Designing a minibinder against a proteasome PCI domain

The target is the PCI domain of 26S proteasome non-ATPase regulatory subunit 13 homolog B from Arabidopsis thaliana.

Target sequence: FSEFYKNALLYLAYTSVDSLSESFKLDLAFDLSLSALLGENIYNFGELLAHPILKSLLGTNVEWLYHILQAFNHGDLVQYQELCRVHNASLSAQPALVENEKKLLEKINILCLIEIIFSRPAEDRTIPLSVIAERTKLSIEDVEHLLMKSLSVHLIEGILDQVNGTVYVSWAQP

Starting minibinder: ESREERLREGYRFMRDRIKQGIYDMTEIFHLFMEKGLSAEDFLETFAEVRREAEPVIEEKRREKRRQ

Computed backbone of the complex, before any changes:
């Protein structure tokens, strides 16, 4: 997924969208969206969402994919869960999404964590694990795992304090 | 081949750090990465290592409550 995503964006950097057929644009936008969601180490969705090619999803029977990308871009776990509920039939028809549901949930939880960090005042660098657990609907142990995952992919820097039940975040990727 | 051996090596490394008195999972993670072991292996063994560290963490919590 990550290789396709990178190569397709490179192709679009050298190709005018206006030169492409409507069916090709839709197919490419669909594949780009899936590749972004399922690609390893892809955590930024703003550039993709700003690309003209992605407008090809709007007004079609796959518009829900655009809205899922928006939820990921905002770290909005609640909206993602609502979209999965409303569009269950469409998502269940996509083998790549069904087979990778756990991976998608992990990714949106990481993005939710980033949103929690940036929603707090800059001087407020210590976050209770319980706050993260409530927002992600995870156990404390799963929040600890999520934080260690986020450290391992270089999305945050910080120190987990298991005695006080907090995380100190010194840096997070914008 | 030896994915299981690598995971067991990672677990033993982290357990040994706990026996030396290092219970901070962030510190153990950094030592693990400095040893050249993969982050995926760390995460795979995290639940087991966290359980190994739990008695030390609980004792530190009790010390804090007494103050």
């Amino acid at each position: 997924f990550s290789e396709f995503y990178k190569n397709a964006l490179l192709y679009l950097a050298y190709t005018s969208v206006d030169s492409l057929s409507e069916s090709f644009k839709l197919d490419l936008a669909f594949d780009l969206s899936l590749s972004a969601l399922l690609g390893e180490n892809i955590y930024n969705f703003g550039e993709l969402l700003a690309h003209p090619i992605l407008k090809s999803l709007l007004g079609t029977n796959v518009e829900w994919l655009y809205h899922i990308l928006q939820a990921f871009n905002h770290g909005d776990l609640v909206q993602y869960q609502e979209l999965c509920r409303v569009h269950n039939a469409s998502l269940s028809a996509q083998p790549a999404l069904v087979e990778n549901e756990k991976k998608l949930l992990e990714k949106i939880n990481i993005l939710c964590l980033i949103e929690i960090i940036f929603s707090r005042p800059a001087e407020d660098r210590t976050i209770p694990l319980s706050v993260i657990a409530e927002r992600t609907k995870l156990s404390i142990e799963d929040v600890e795992h999520l934080l260690m995952k986020s450290l391992s992919v270089h999305l945050i820097e910080g120190i987990l304090d298991q005695v006080n039940g907090t995380v100190y975040v010194s840096w997070a990727q914008p | 081949e030896s994915r299981e051996e690598r995971l067991r090596e990672g677990y033993r490394f982290m357990r040994d750090r706990i026996k030396q008195g290092i219970y901070d999972m962030t510190e153990i993670f950094h030592l693990f990465m400095e040893k050249g072991l993969s982050a995926e292996d760390f995460l795979e063994t995290f639940a087991e290592v966290r359980r190994e560290a739990e008695p030390v963490i609980e004792e530190k919590r009790r010390e804090k409550r007494r103050q």

Every structure here is a computed model, and every effect on binding is predicted from those models rather than measured.

What happens when the binder takes two replacements, Arg3 to His and Leu43 to Val? Arg3 has no lasting target contact, while Leu43, in the third helix, rests against the target's Met148 and Lys149 and hydrogen-bonds through its backbone to His145. The modelled interface deteriorates, so the starting design remains the parent sequence. Val43 reaches only Lys149, suggesting that the shorter side chain covers less of the target helix.

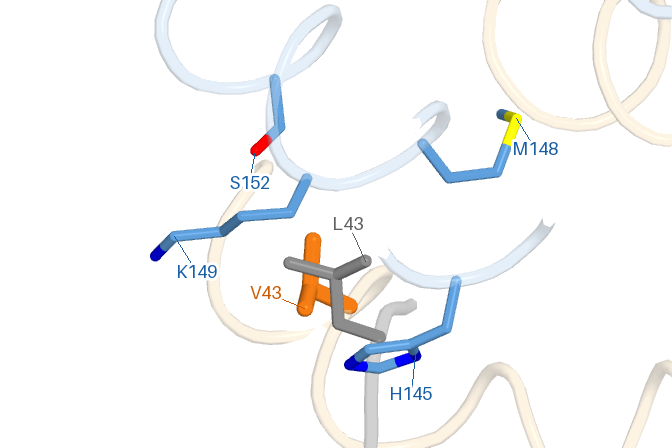
Binder Leu43 to Val, with the old side chain gray, the new one orange, and target His145, Met148, Lys149 and Ser152 blue. In every panel, a dashed line is a polar contact in that particular model; only those that persist from model to model count as bonds in the text.

How about Phe42 to Asp with Leu43 to Trp, where both old residues lean on target Met148? The modelled interface deteriorates sharply, and both are discarded. No reliable binding pose emerges. A charge beside methionine or the bulk of tryptophan could be responsible.

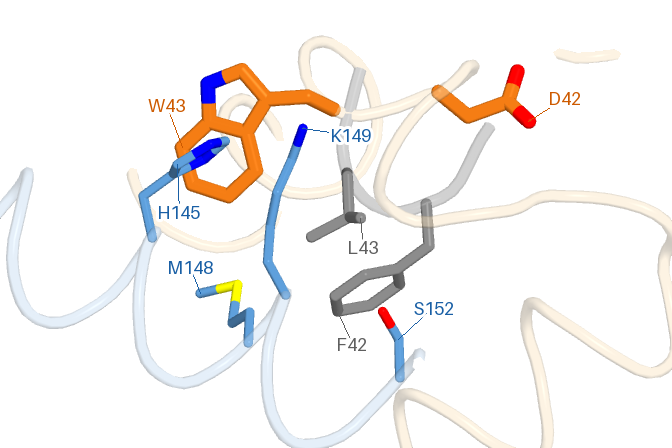
Binder Phe42 to Asp and Leu43 to Trp, near target His145, Met148, Lys149 and Ser152.

What if Leu43 to Val is paired with Tyr23 to Leu, at a strand position that touches target Val163? The modelled interface improves greatly, and this becomes the parent sequence. The binder shifts: Leu23 lies against target Met148 and Leu160, and the backbones of binder Leu23 and Gly21 hydrogen-bond to those of target Leu160 and Gln162, respectively. Val43 again touches only target Lys149. The new strand pairing plausibly matters more than either side chain.

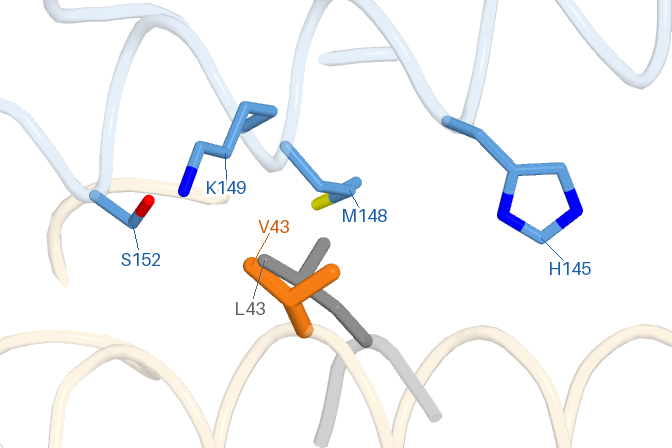
Binder Leu43 to Val, near target His145, Met148, Lys149 and Ser152.

What follows from Leu23 to Tyr with Met25 to Glu? Both old residues touch target Met148 and Leu160, and Met25, in the second helix, also reaches Leu147 and Gly158. A large deterioration rules the pair out. Tyr23 keeps the leucine's contacts and adds target Gln162. Glu25 retains a backbone bond to target Gly158 but loses Leu147 and Leu160, so a charge in this hydrophobic patch is the likelier cause.

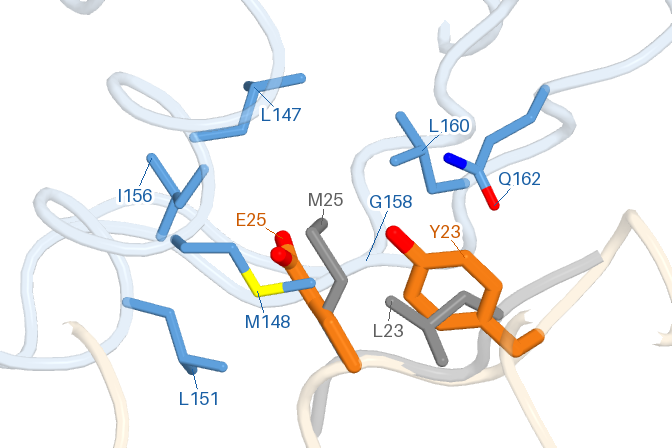
Binder Leu23 to Tyr and Met25 to Glu, near target Leu147, Met148, Leu151, Gly158, Leu160 and Gln162.

Ile22 touches target Asp161, and Val43 touches target Lys149, so what do Ile22 to His and Val43 to Glu do? The modelled interface holds level, and the parent sequence stays. Glu43 forms a salt bridge with Lys149 and a hydrogen bond to target Ser152, while His22 only grazes the target. The new polar bonds may merely repay the cost of shedding water.

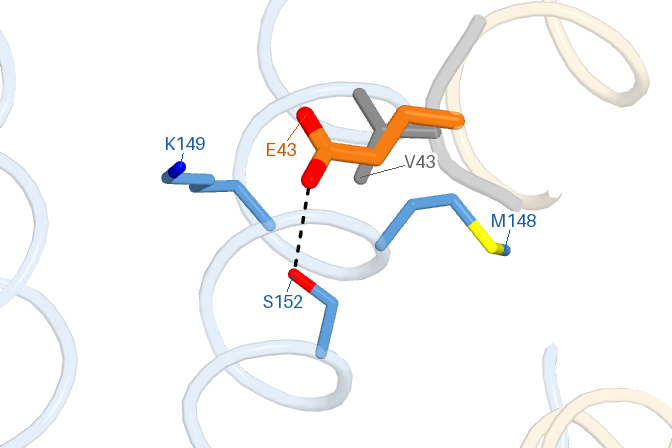
Binder Val43 to Glu, near target Met148, Lys149 and Ser152.

How do Ile22 to Thr and Ile57 to His fare, given that the isoleucines touch target Asp161 and Gln162, respectively? This step makes little difference and is not kept. Each new residue retains its partner, suggesting that these contacts do not require a hydrophobic side chain.

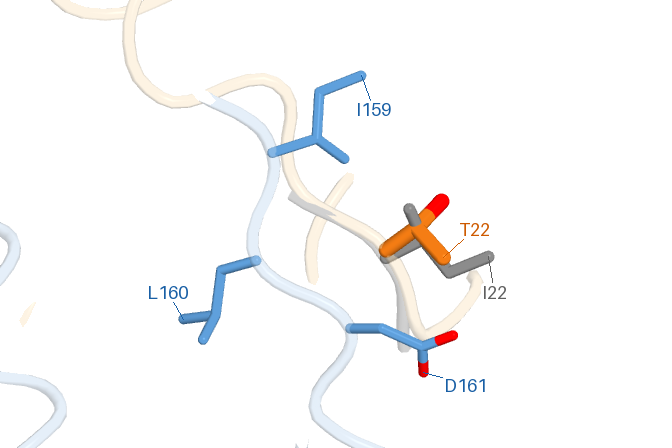
Binder Ile22 to Thr, near target Ile159, Leu160 and Asp161.

What of Leu23 to Phe, against target Met148 and Leu160, together with Ile57 to Leu, against target Gln162? The modelled interface is much the same, and the parent sequence stands. Phe23 keeps its neighbours and backbone bond and also reaches Gln162, which Leu57 still touches. There appears to be room for a ring at position 23.

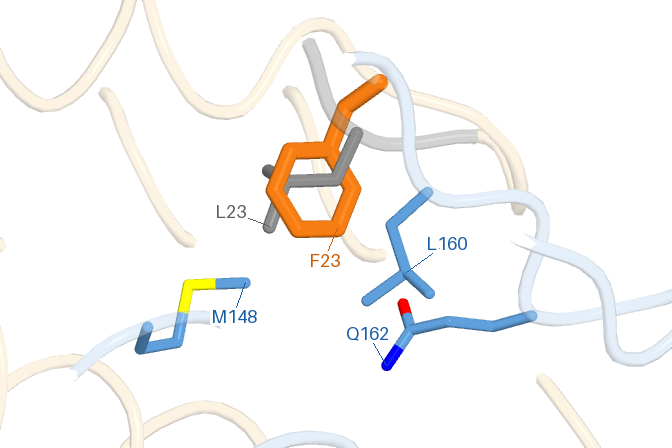
Binder Leu23 to Phe, near target Met148, Leu160 and Gln162.

What does Arg6 to Ala do, at a first-helix position with no persistent target contact? The modelled interface improves slightly, and the replacement is carried forward. Ala6 makes no regular contact either, so the contacts do not explain the gain.

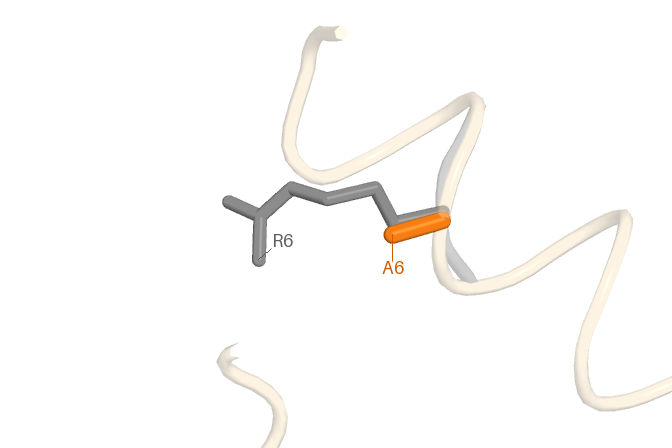
Binder Arg6 to Ala, with no target residue close enough to draw.

What comes of Ile22 to Arg and Lys60 to Arg, where the old residues touch target Asp161 and Val163, respectively? With the modelled interface essentially unchanged, neither is adopted. Arg22 settles on target Ile159 without forming a salt bridge to Asp161, and Arg60 stays on Val163. Binder Gly21 loses its backbone bond, a loss that new packing elsewhere may offset.

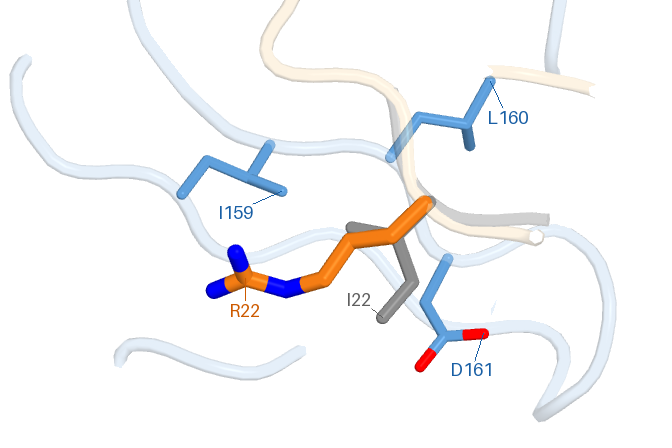
Binder Ile22 to Arg, near target Ile159, Leu160 and Asp161.

How does the strand respond to Ile22 to Asn, beside target Asp161, and Asp24 to Phe, beside target Ile159? The modelled interface deteriorates, and the pair is dropped. Phe24 still meets Ile159, but Asn22 only brushes the target and binder Gly21 loses its backbone bond. Similar losses are tolerated in earlier steps, so the cause is unclear.

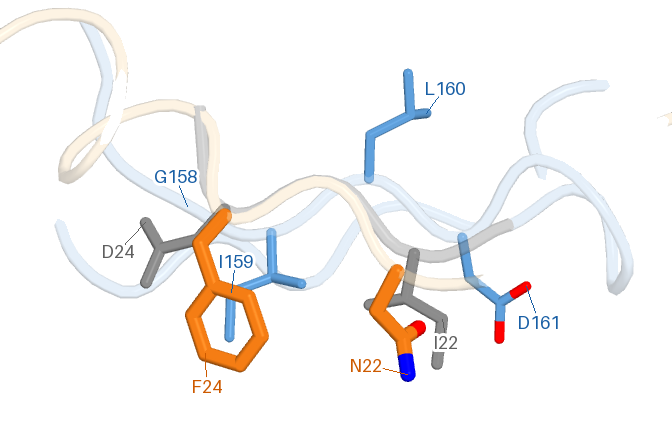
Binder Ile22 to Asn and Asp24 to Phe, near target Gly158, Ile159, Leu160 and Asp161.

His30 has no consistent target partner and Ala39 touches target Ser152, so what do His30 to Arg and Ala39 to Ser bring? The modelled interface neither improves nor deteriorates appreciably, and the parent sequence is retained. Ser39 hydrogen-bonds to the backbone of Ser152, but the far end of the binder's third helix loses packing on target Gln162 and Val163, perhaps cancelling any gain.

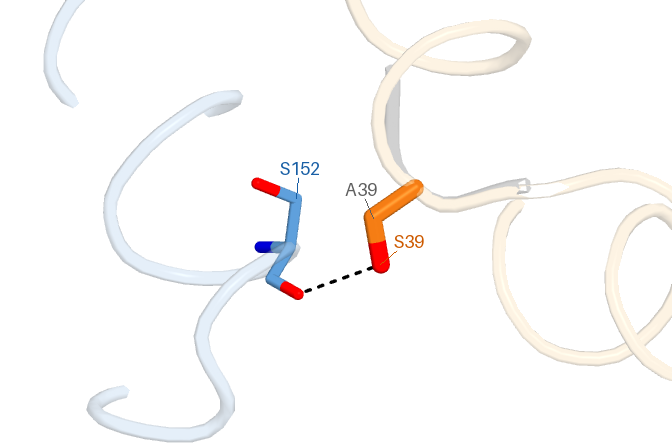
Binder Ala39 to Ser, near target Ser152.

What about Met25 to Thr with Thr26 to Met? Met25 sits among target Leu147, Met148, Leu151 and Leu160, while Thr26 touches target Glu157 and hydrogen-bonds to the backbone of Gly158. The modelled interface deteriorates severely, and neither is kept. Thr25 bonds to Gly158 but misses Leu147 and Leu160, and Met26 gains Leu151 but lacks the old hydrogen bond. Poorer filling of the patch and the lost hydroxyl at position 26 may both contribute.

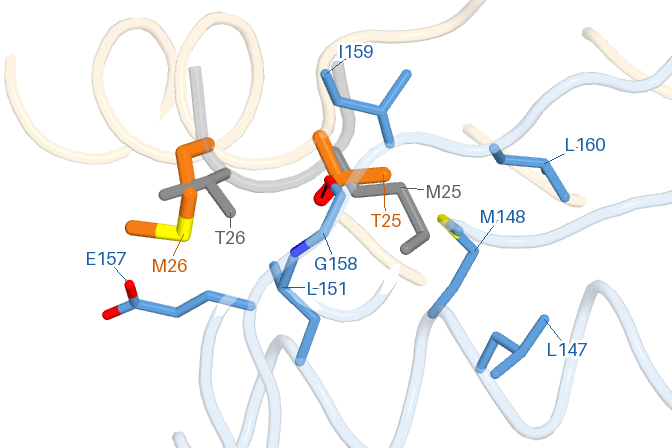
Binder Met25 to Thr and Thr26 to Met, near target Leu147, Met148, Leu151, Glu157, Gly158 and Leu160.

What happens with Leu23 to Tyr, against target Met148 and Leu160, and Val43 to Leu, against target Lys149? The modelled interface improves, giving a new parent sequence. Tyr23 preserves the packing and strand pairing and adds a hydrogen bond to target Gln162, while Leu43 spans target Met148, Lys149 and Ser152. Both starting residues are back, now in the shifted pose, and either one's longer reach could explain the gain.

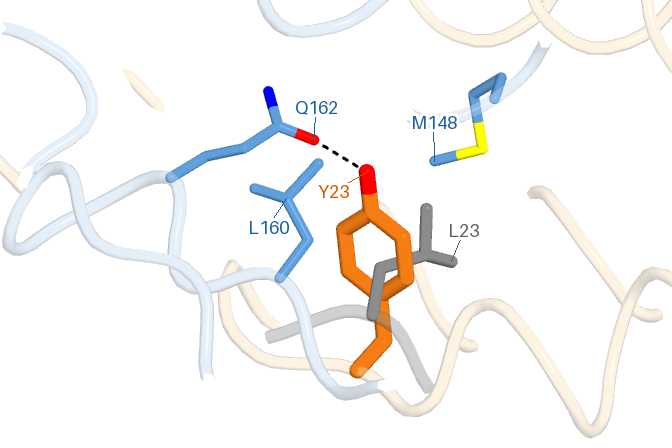
Binder Leu23 to Tyr, near target Met148, Leu160 and Gln162.

Phe42 lies against target Met148 and Leu151, so what does Phe42 to Ser do? The modelled interface deteriorates greatly, and phenylalanine stays. Ser42 has no stable contact with the target, and binder Tyr23 and Met25 lose some of theirs. This single replacement suggests that the ring supports the whole hydrophobic cluster.

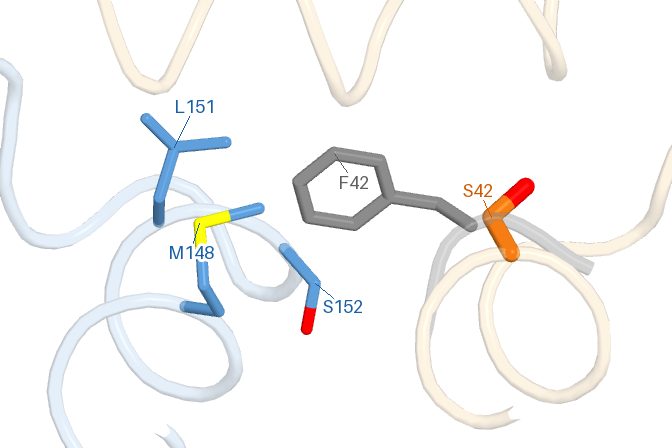
Binder Phe42 to Ser, near target Met148, Leu151 and Ser152.

And Ala39 to Gly, where alanine now only skims target Ser152? The modelled interface probably deteriorates, so alanine is retained. Gly39 skims the same residue. Glycine's flexibility may loosen the helix, which would fit binder Leu43 losing touch with Ser152.

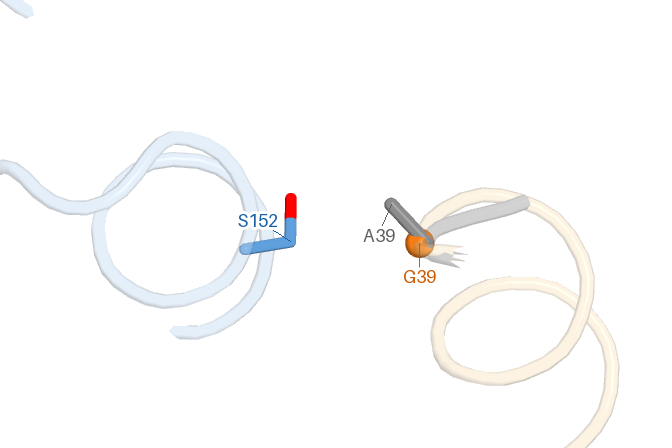
Binder Ala39 to Gly, near target Ser152.

What results from Ala47 to Val, where alanine makes glancing contact with target His145? The modelled interface stays about the same, and the replacement is set aside. Val47 touches His145 just as lightly, so its extra bulk seems to go unused.

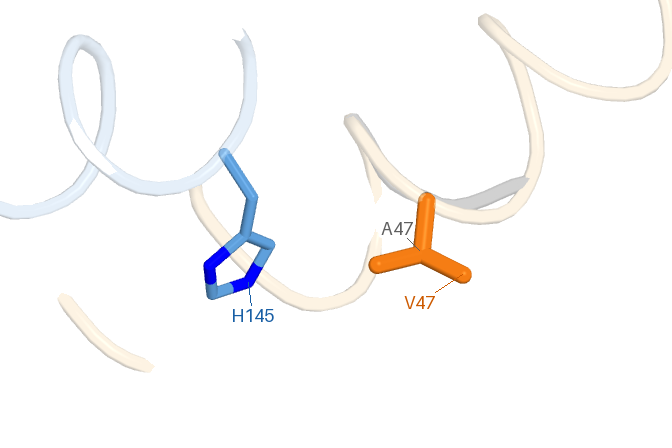
Binder Ala47 to Val, near target His145.

The best design overall: ESREEALREGYRFMRDRIKQGIYDMTEIFHLFMEKGLSAEDFLETFAEVRREAEPVIEEKRREKRRQ

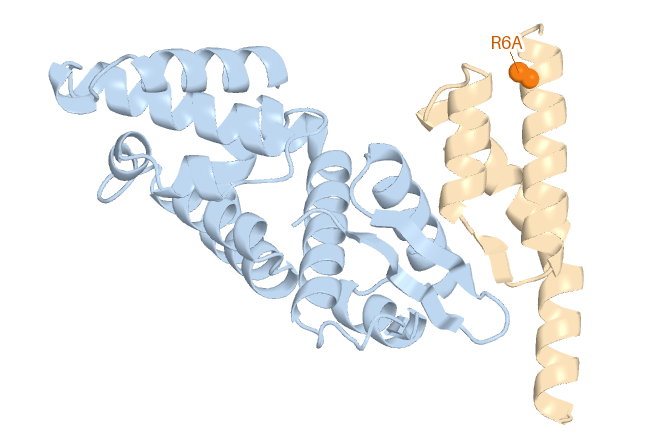
The final complex, with the target pale blue, the binder pale orange and the side chain that differs from the start, Ala6, as orange spheres.

This design's interface is confidently modelled and far better than the starting one, yet its only net replacement is Arg6 to Ala, which brings just a slight gain at its own step. The larger difference appears to lie in the shifted pose, which persists when Tyr23 and Leu43 return. The contacts do not explain why such similar sequences settle differently, so the size of the predicted gain deserves caution.

The predictions favor a binder that pairs with the target's strand and covers the hydrophobic patch beside it. Binder Gly21, Tyr23 and Met25 make backbone bonds to target Gln162, Leu160 and Gly158, respectively, with Thr26 adding a hydrogen bond to Gly158. Around target Met148 and Leu151, they favor a long nonpolar side chain at binder position 25 and an aromatic ring at 42. Position 23 accepts leucine or a ring, with Tyr23 alongside Leu43 faring best. Binder Phe29 and Phe46 extend the packing and Arg50 forms a salt bridge with target Glu144, though no step tests them.

Binder positions 22, 47, 57 and 60 tolerate some variety, and steps that add polar bonds at the rim, through Glu43 or Ser39, bring no predicted gain. The models argue against charged or small polar side chains at 25 and 42 and, more tentatively, against removing the hydroxyl at 26 or placing glycine at 39.